Editing a nanobody against a CRM domain

The target is a CRM domain-containing protein from the TACK group: MDKKLRKLKEMVQQRSADVIIGKKGVYEGIINEIKRRLEQKGIIKVKLLKSCIAVEGKDRKELAKYIAQLVNAQLLDIRGRTFVLYKPKEKIRSKHRSKENKFFM

The starting binder is a 115-residue nanobody: EVQLVESGGGLVQAGESLRLSCAASGSWRNFLNWGWYRQPPGKQREGVAAIYAGDYRIYAESVKGRFAISKANAKNTVYLQMNSLRPEDTAVYYCKVIYFNQTYWGQGTQVTVSS

Predicted complex (target, then binder):
């Protein structure tokens, strides 16, 4: 992780969460919210309430990795029940290849 | 335990339509990524359509413009509308869900298209 990104991550970790996930778990609306905020900010902090962990039946690290995959973002850090997602702006050419290959999971 | 139940298959004439449904039953879960696959007679299972979180949809080239995938999150159900059916669409159709690192398959429903 480069020095600039590490500093940005630490700044984001110091502020309140951008998105909080509770008893509805990882539903489509919250994933769309996370995508929207990532497009706006490039880097966000997400907090998992204990109710989210309970309803999904998965630990905080599993949830963080899963959500990062769902929103196609880099998982930079996990601290307690919070994690940081990062999505740099992608070059148009580099998008061609990676998205078409997910069709047949 | 999650169970996927397909329905809506049957015998139809070429050019007709069918609508397949796949309902997930069991515990409360948010299923976001769904797929339809098919296995033609004597062939390997192949992908047909997928719908991802955010309504991102992908189709096999052979079904583009004829088939449409959709979902109803409140019902934990995915649909496959199959229009302008052809004899080569004859297959057992399966729904698939991926939840975290777990893959769930339905039992399949037969679709037979006669000329």
């Amino acid at each position: 992780m480069d020095k600039k990104l590490r500093k940005l991550k630490e700044m984001v970790q110091q502020r309140s969460a951008d998105v909080i996930i509770g008893k509805k778990g990882v539903y489509e609306g919250i994933i769309n919210e996370i995508k929207r905020r990532l497009e706006q900010k490039g880097i966000i902090k997400v907090k998992l309430l204990k109710s989210c962990i309970a309803v999904e039946g998965k630990d905080r690290k599993e949830l963080a990795k899963y959500i990062a995959q769902l929103v196609n973002a880099q998982l930079l850090d996990i601290r307690g029940r919070t994690f940081v997602l990062y999505k740099p702006k992608e070059k148009i050419r580099s998008k061609h290849r990676s998205k078409e290959n997910k069709f047949f999971m | 335990e999650v169970q996927l139940v397909e329905s809506g298959g049957g015998l139809v004439q070429a050019g007709e339509s069918l609508r397949l449904s796949c309902a997930a039953s069991g515990s409360w879960r948010n299923f976001l990524n769904w797929g339809w696959y098919r296995q033609p007679p004597g062939k390997q299972r192949e992908g047909v359509a997928a719908i991802y979180a955010g309504d991102y949809r992908i189709y096999a080239e052979s079904v583009k413009g004829r088939f449409a995938i959709s979902k109803a999150n409140a019902k934990n159900t995915v649909y496959l509308q199959m229009n302008s059916l052809r004899p080569e669409d004859t297959a057992v159709y399966y729904c698939k869900v991926i939840y975290f690192n777990q893959t769930y398959w339905g039992q399949g429903t037969q679709v037979t298209v006669s000329s």

The site spans target helices bearing Glu28, Ile31, Asn32, Lys35, Glu56 and several residues from Glu62 to Leu70, along with loop residues Val26, Tyr27 and Lys58 and the terminal Phe103, Phe104 and Met105. Both chains are numbered sequentially, with no antibody scheme. All structures and outcomes here are computed predictions, not measurements.

1. The first design changes binder Asn30 to Leu, Tyr59 to Leu and Tyr99 to Trp. Asn30 rests on target Val26 and Tyr27 and hydrogen-bonds to Glu56 and the Lys24 backbone; Tyr99 also bonds to Glu56, while Tyr59 grazes Phe103. Set against the starting design, the variant's predicted binding is far inferior. No reliable pose emerges. Losing both polar partners of target Glu56 could be responsible, but the edits cannot be separated.

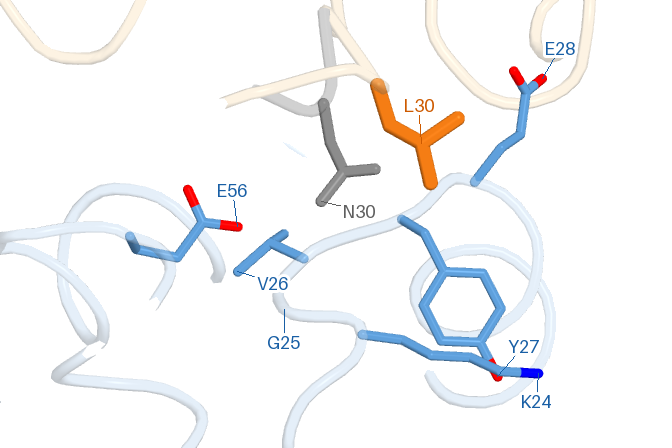
Asn30 to Leu, overlaid on the earlier pose near target Lys24, Val26, Tyr27 and Glu56, with the old side chain gray, the new one orange and target residues blue. In every panel, a dashed line is a polar contact in that particular model; the description keeps to bonds found in a majority of the models.

2. Binder Tyr52 goes to Thr, Ile58 to Val and Ile98 to Gln. All three meet the target's tail, at the Lys102 backbone, Phe103 and Met105 respectively. Versus the running best, still the start, this design is predicted to bind much worse. Its placement is uncertain; smaller or more polar side chains may together hold the greasy tail poorly.

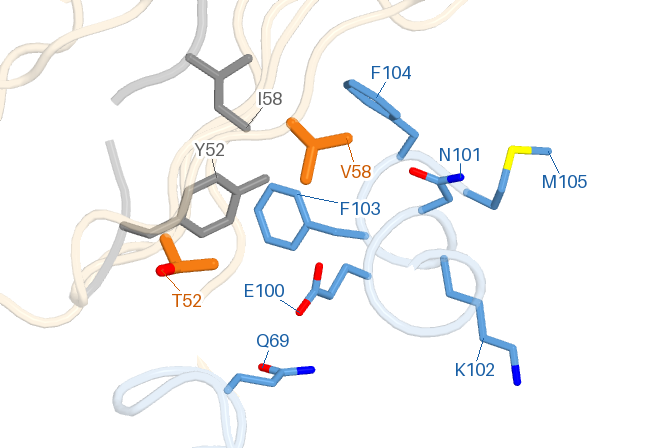
Tyr52 to Thr and Ile58 to Val, with target Lys102, Phe103 and Met105.

3. In CDR1, binder Leu32 goes to Phe and Asn33 to Ala. The leucine lies against target Tyr27, Glu28 and Leu70, and the asparagine just reaches Leu70. The result for computed binding is a large loss relative to the running best. There is no dependable pose to inspect, though a rigid ring might crowd the space that leucine fills.

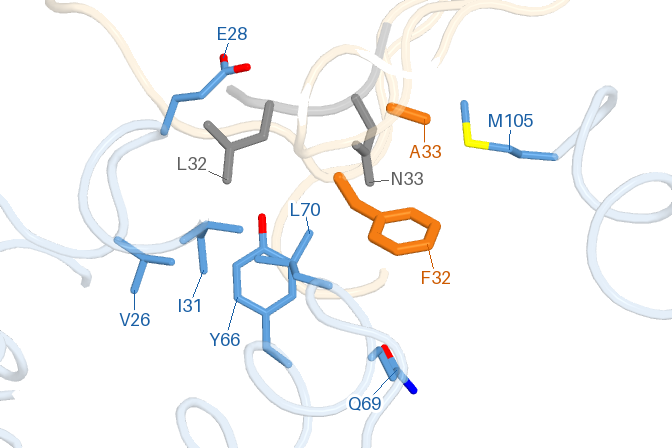
Leu32 to Phe and Asn33 to Ala, overlaid on the earlier pose near target Val26, Glu28 and Leu70.

4. Binder Tyr52, the CDR2 residue bonded to the target's Lys102 backbone, goes to Asn. Binding-wise, the variant is predicted to be severely impaired, and the model cannot place it convincingly. This single edit shows that the position matters. Asparagine can hydrogen-bond, but presumably lacks the reach and ring surface needed.

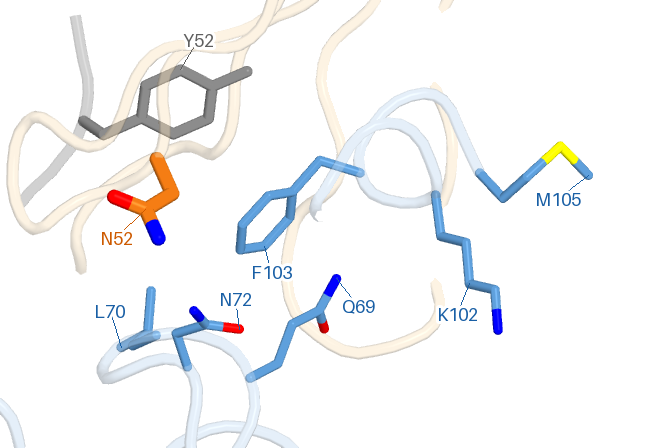
Tyr52 to Asn, with target Lys102, Phe103 and Met105.

5. Binder Ala53 goes to Met and Tyr59 to Lys. The alanine's backbone bonds to target Lys35, while the tyrosine only brushes Phe103. Beside the running best, modelled binding is far inferior. No clear pose results. Methionine may be too long to sit against the helix, although the added charge could also contribute.

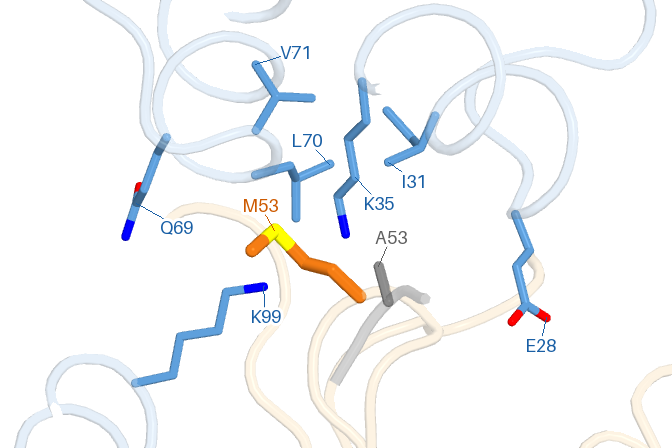
Ala53 to Met, with target Glu28, Ile31 and Lys35.

6. Binder Trp28 goes to Asn, Ile58 to Val and Phe100 to Tyr. Trp28 grazes target Val55, Ile58 leans on Phe103, and Phe100, in CDR3, nestles among Lys58, Glu62, Leu63 and Tyr66. This design is predicted to bind better and becomes the running best. Tyr100 keeps those neighbors and adds a hydrogen bond to target Glu56, which binder Asn30 releases. Val58 meets Phe104, and Asn28 makes no lasting contact. The new hydroxyl is an appealing explanation, but this comparison does not isolate it.

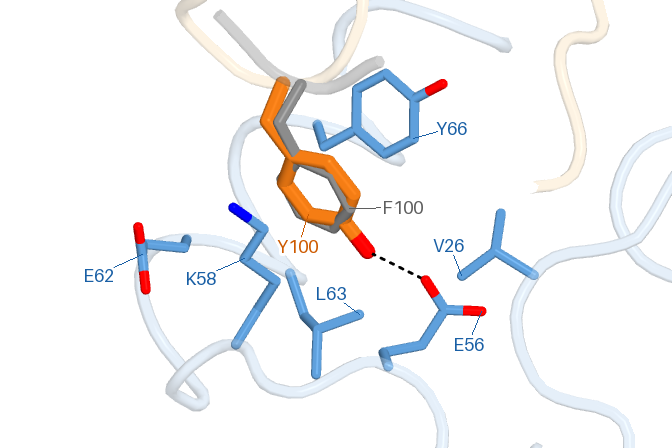
Phe100 to Tyr, with target Glu56, Lys58, Glu62, Leu63 and Tyr66.

7. Binder Gly35, which has no consistent target contact, goes to Asn. The result is a predicted gain over the running best, and the edit is kept. Asn35 only brushes target Met105, so the benefit is probably indirect. Binder Arg29 gains a salt bridge to target Glu56, Leu32 settles on Val26, and Tyr52 bonds to the Met105 backbone, while Asn30 and Asn73 each give up a hydrogen bond. Filling the space beside glycine may reseat the neighboring loops.

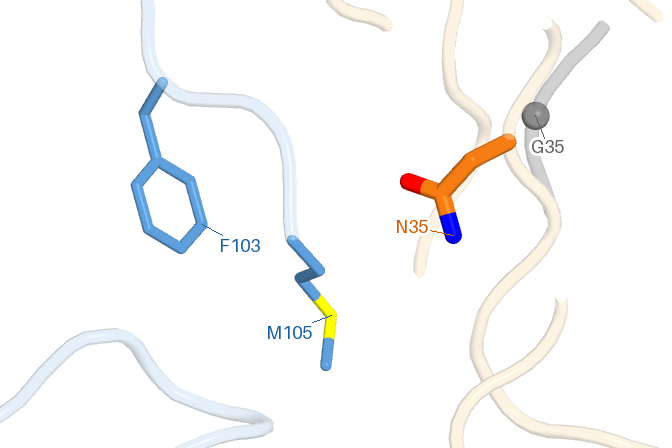
Gly35 to Asn, with target Phe103 and Met105.

8. Binder Ala50, which sits against target Phe104, goes to Thr. Binding-wise, the variant is expected to be badly impaired. It has no trustworthy pose; a branched, polar side chain may simply not fit where a methyl meets the ring.

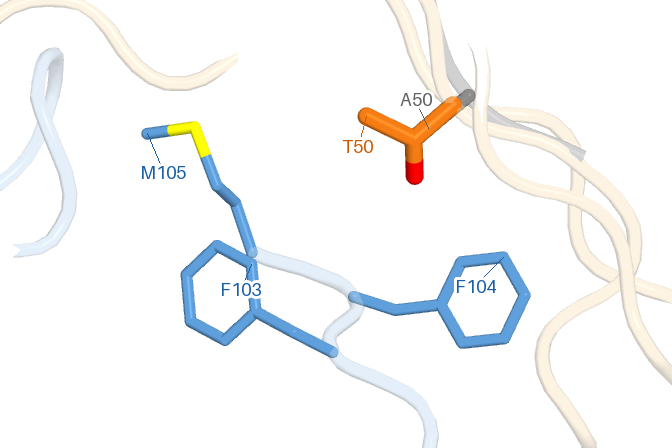
Ala50 to Thr, overlaid on the earlier pose near target Phe103, Phe104 and Met105.

9. Binder Tyr59 goes to Asp and Tyr100 to Phe. The first lightly touches target Lys102 and Phe104; the second bonds to Glu56 and lies against Tyr66 and its neighbors. Against the running best, predicted binding is far inferior. Phe100 retains the packing without the bond, and Asp59 just reaches Phe104. Binder Leu32 also leaves target Tyr27, and Ile98 leaves Gln69. Either the missing hydroxyl or the new charge could be responsible.

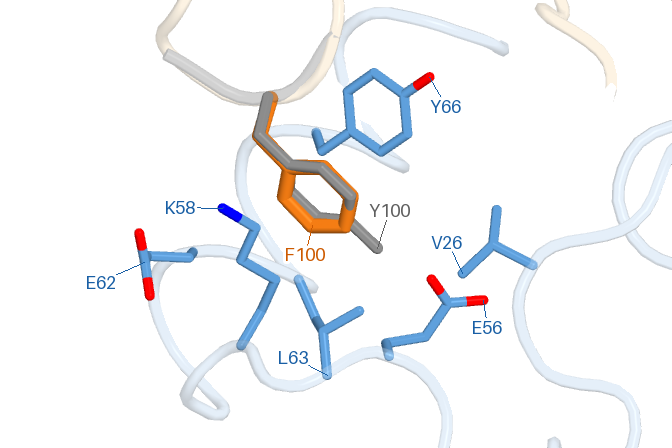
Tyr100 to Phe, with target Glu56, Lys58, Leu63 and Tyr66.

10. Binder Ala53 goes to Asp, Asp55 to Asn and Ile98 to Phe. Ala53 now lies on target Glu28 and Ile31, Asp55 sits near the like-charged Glu28, and Ile98 contacts Gln69 and Met105. Versus the running best, the design is modelled to bind much worse, with no settled pose. Removing one acid near Glu28 while adding another may defeat any benefit, and the larger ring at 98 might also interfere.

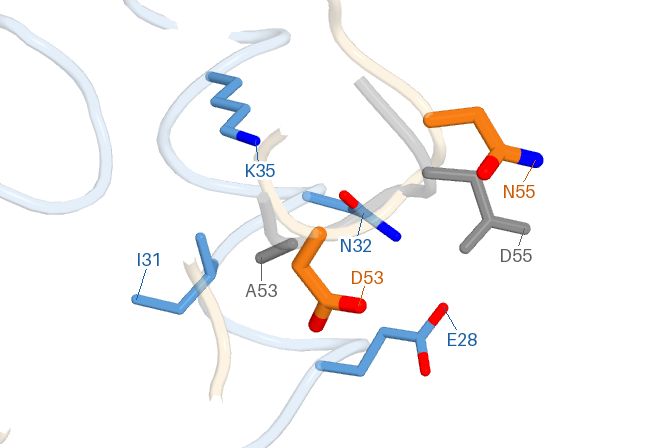
Ala53 to Asp and Asp55 to Asn, with target Glu28, Ile31, Asn32 and Lys35.

11. Binder Gly54 and Asp55 both go to Tyr. The glycine's backbone bonds to target Glu28 and Asn32, and the aspartate lies close to Glu28. Computed binding shows a heavy loss relative to the running best. Tyr54 rests on Glu28 without those bonds, and Tyr55 scarcely reaches Asn32. Binder Tyr56 picks up Lys35, but Asn33, Tyr37 and Tyr52 lose interactions with target Met105. The bulky pair probably keeps this turn from approaching the helix closely.

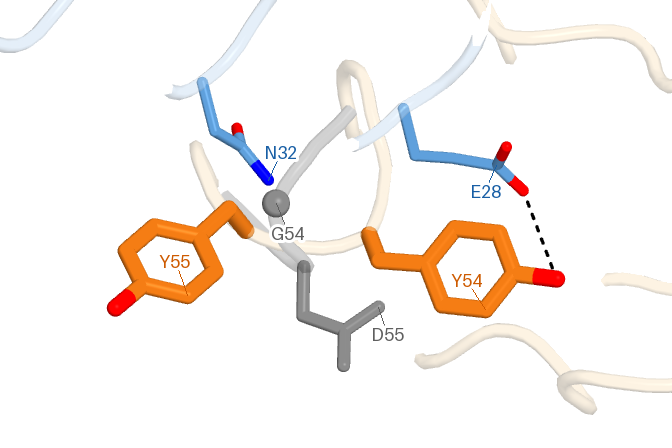
Gly54 to Tyr and Asp55 to Tyr, with target Glu28 and Asn32.

12. Binder Tyr100, bonded to target Glu56, goes to Phe, this time alone. Binding-wise, the variant is predicted to be greatly impaired. The ring keeps its four packing partners, but the Glu56 bond disappears and binder Ile98 slips off Gln69. This isolates the hydroxyl as important, probably through that bond, and could by itself account for design 9.

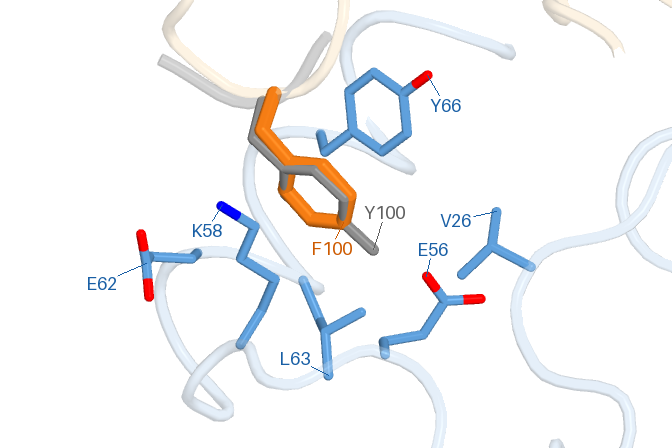
Tyr100 to Phe, with target Glu56, Glu62, Leu63 and Tyr66.

13. Binder Tyr52 goes to Met and Lys96 to Phe. Both bond to the backbone of target Met105, and Tyr52 also lies against Phe103 and Met105. Set against the running best, predicted binding is inferior. The pose shifts: Met52 merely grazes Lys35, Phe96 meets Phe104 and Met105, and binder Trp105 also reaches Met105, while Asn33 and Tyr37 let go of it. The added hydrophobic contact apparently does not repay the lost hydrogen bonds.

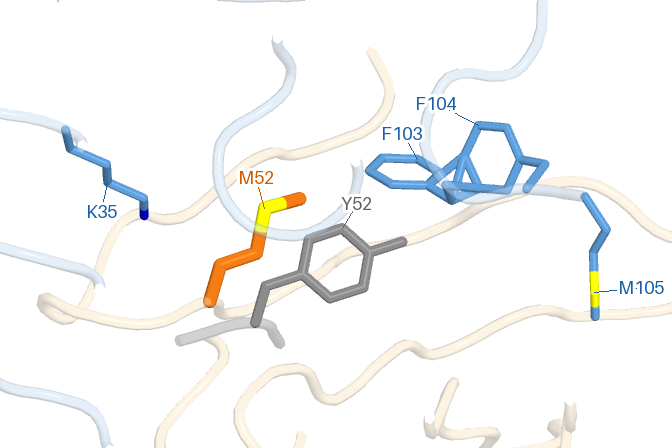
Tyr52 to Met, with target Lys35, Phe103, Phe104 and Met105.

14. Binder Tyr52 goes to Trp, Tyr99 to Val and Tyr100 to Trp. Tyr52 holds the target's tail, Tyr99 now only skims Glu56 and Tyr66, and Tyr100 bonds to Glu56. Versus the running best, the design is expected to bind far worse. Trp52 contacts Leu70 and Phe103, Val99 grazes Tyr66, and Trp100 touches Glu56. Neither tryptophan reproduces its tyrosine's hydrogen bond, and binder Gly54 loses its bond to Glu28, suggesting that ring surface alone is insufficient.

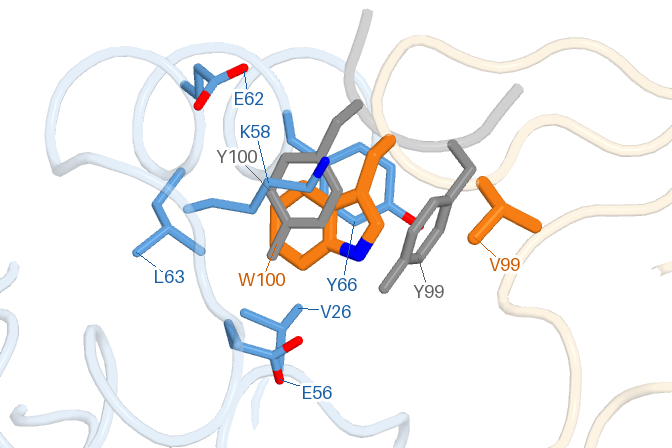
Tyr100 to Trp and Tyr99 to Val, with target Glu56, Lys58, Leu63 and Tyr66.

15. Binder Arg29 goes to Lys, Asp55 to Arg and Tyr100 to Ile. Arg29 pairs with target Glu56 and bonds to the Val55 backbone, Tyr100 also engages Glu56, and Asp55 neighbors Glu28. The predicted result is a large loss relative to the running best, with no credible pose. Losing both ring and hydroxyl at 100 may suffice, obscuring any merit of a positive charge near Glu28.

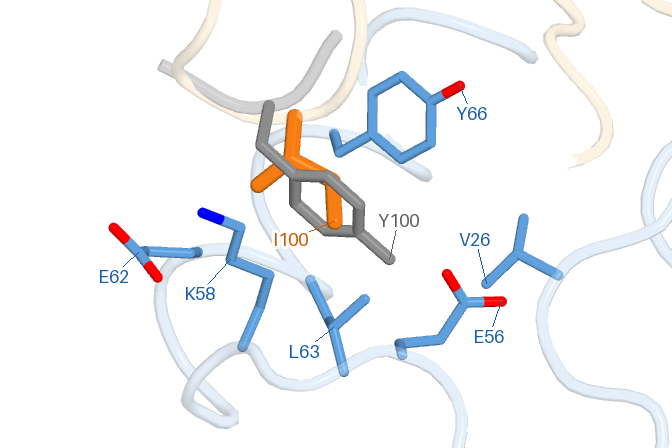
Tyr100 to Ile, with target Glu56, Lys58, Leu63 and Tyr66.

16. Binder Ala53 goes to Pro and Tyr56 to Glu. The alanine contacts target Glu28 and Ile31 and bonds through its backbone to Lys35, which the tyrosine only brushes. Binding-wise, the variant is predicted to be improved, and both edits stay. Pro53 preserves the alanine's contacts, and binder Glu56 forms a salt bridge with Lys35, although Arg29 loses its bridge and Leu32 leaves Tyr27. Charge pairing and a stiffer turn may both help; their shares are unknown.

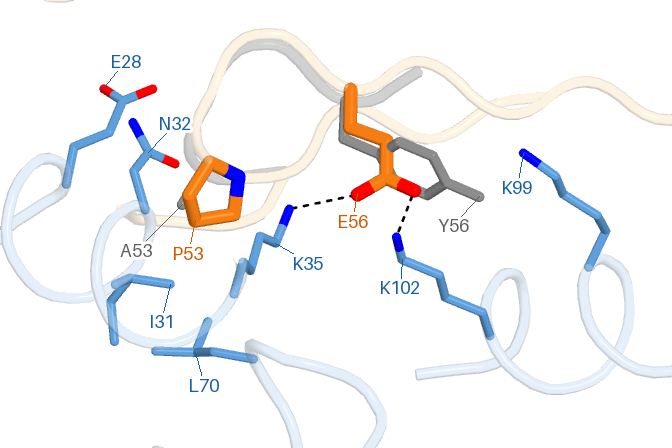
Ala53 to Pro and Tyr56 to Glu, with target Glu28, Ile31 and Lys35.

Design 16 is the best overall, with a confidently modelled interface and predicted binding far better than the start. It carries Asn28, Asn35, Pro53, Glu56, Val58 and Tyr100: EVQLVESGGGLVQAGESLRLSCAASGSNRNFLNWNWYRQPPGKQREGVAAIYPGDERVYAESVKGRFAISKANAKNTVYLQMNSLRPEDTAVYYCKVIYYNQTYWGQGTQVTVSS

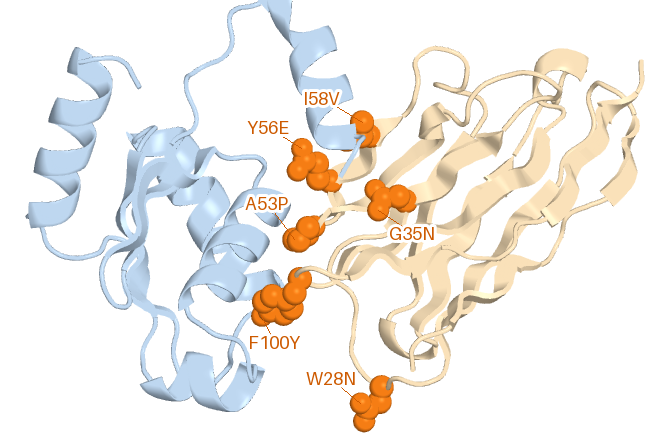
The whole final complex, with the target pale blue, the binder pale orange and side chains that differ from the start as orange spheres.

The predictions favor a binder that holds three patches. At the first, binder position 100 wants tyrosine, with its ring against target Lys58, Glu62, Leu63 and Tyr66 and its hydroxyl on Glu56. At the target's tail, they favor Tyr52 for both packing and backbone bonding, a small Ala50, and Asn35, probably as indirect support. Val58 and Ile98 supply aliphatic contacts there, and Lys96 a hydrogen bond.

Along the helix from target Glu28 to Lys35, the favored arrangement is a compact Pro53–Gly54 turn, an acid at binder position 56 facing Lys35, and Lys71 pairing with Glu28, with Leu32 nearby on Val26 and Leu70. The models argue against removing the hydroxyl at 100, shortening Tyr52 or enlarging Ala50 and, less cleanly, against bulk in the CDR2 turn or another acid beside target Glu28. Binder Asp55 still sits near that like charge, but it was only ever replaced alongside other edits, so its best side chain remains open.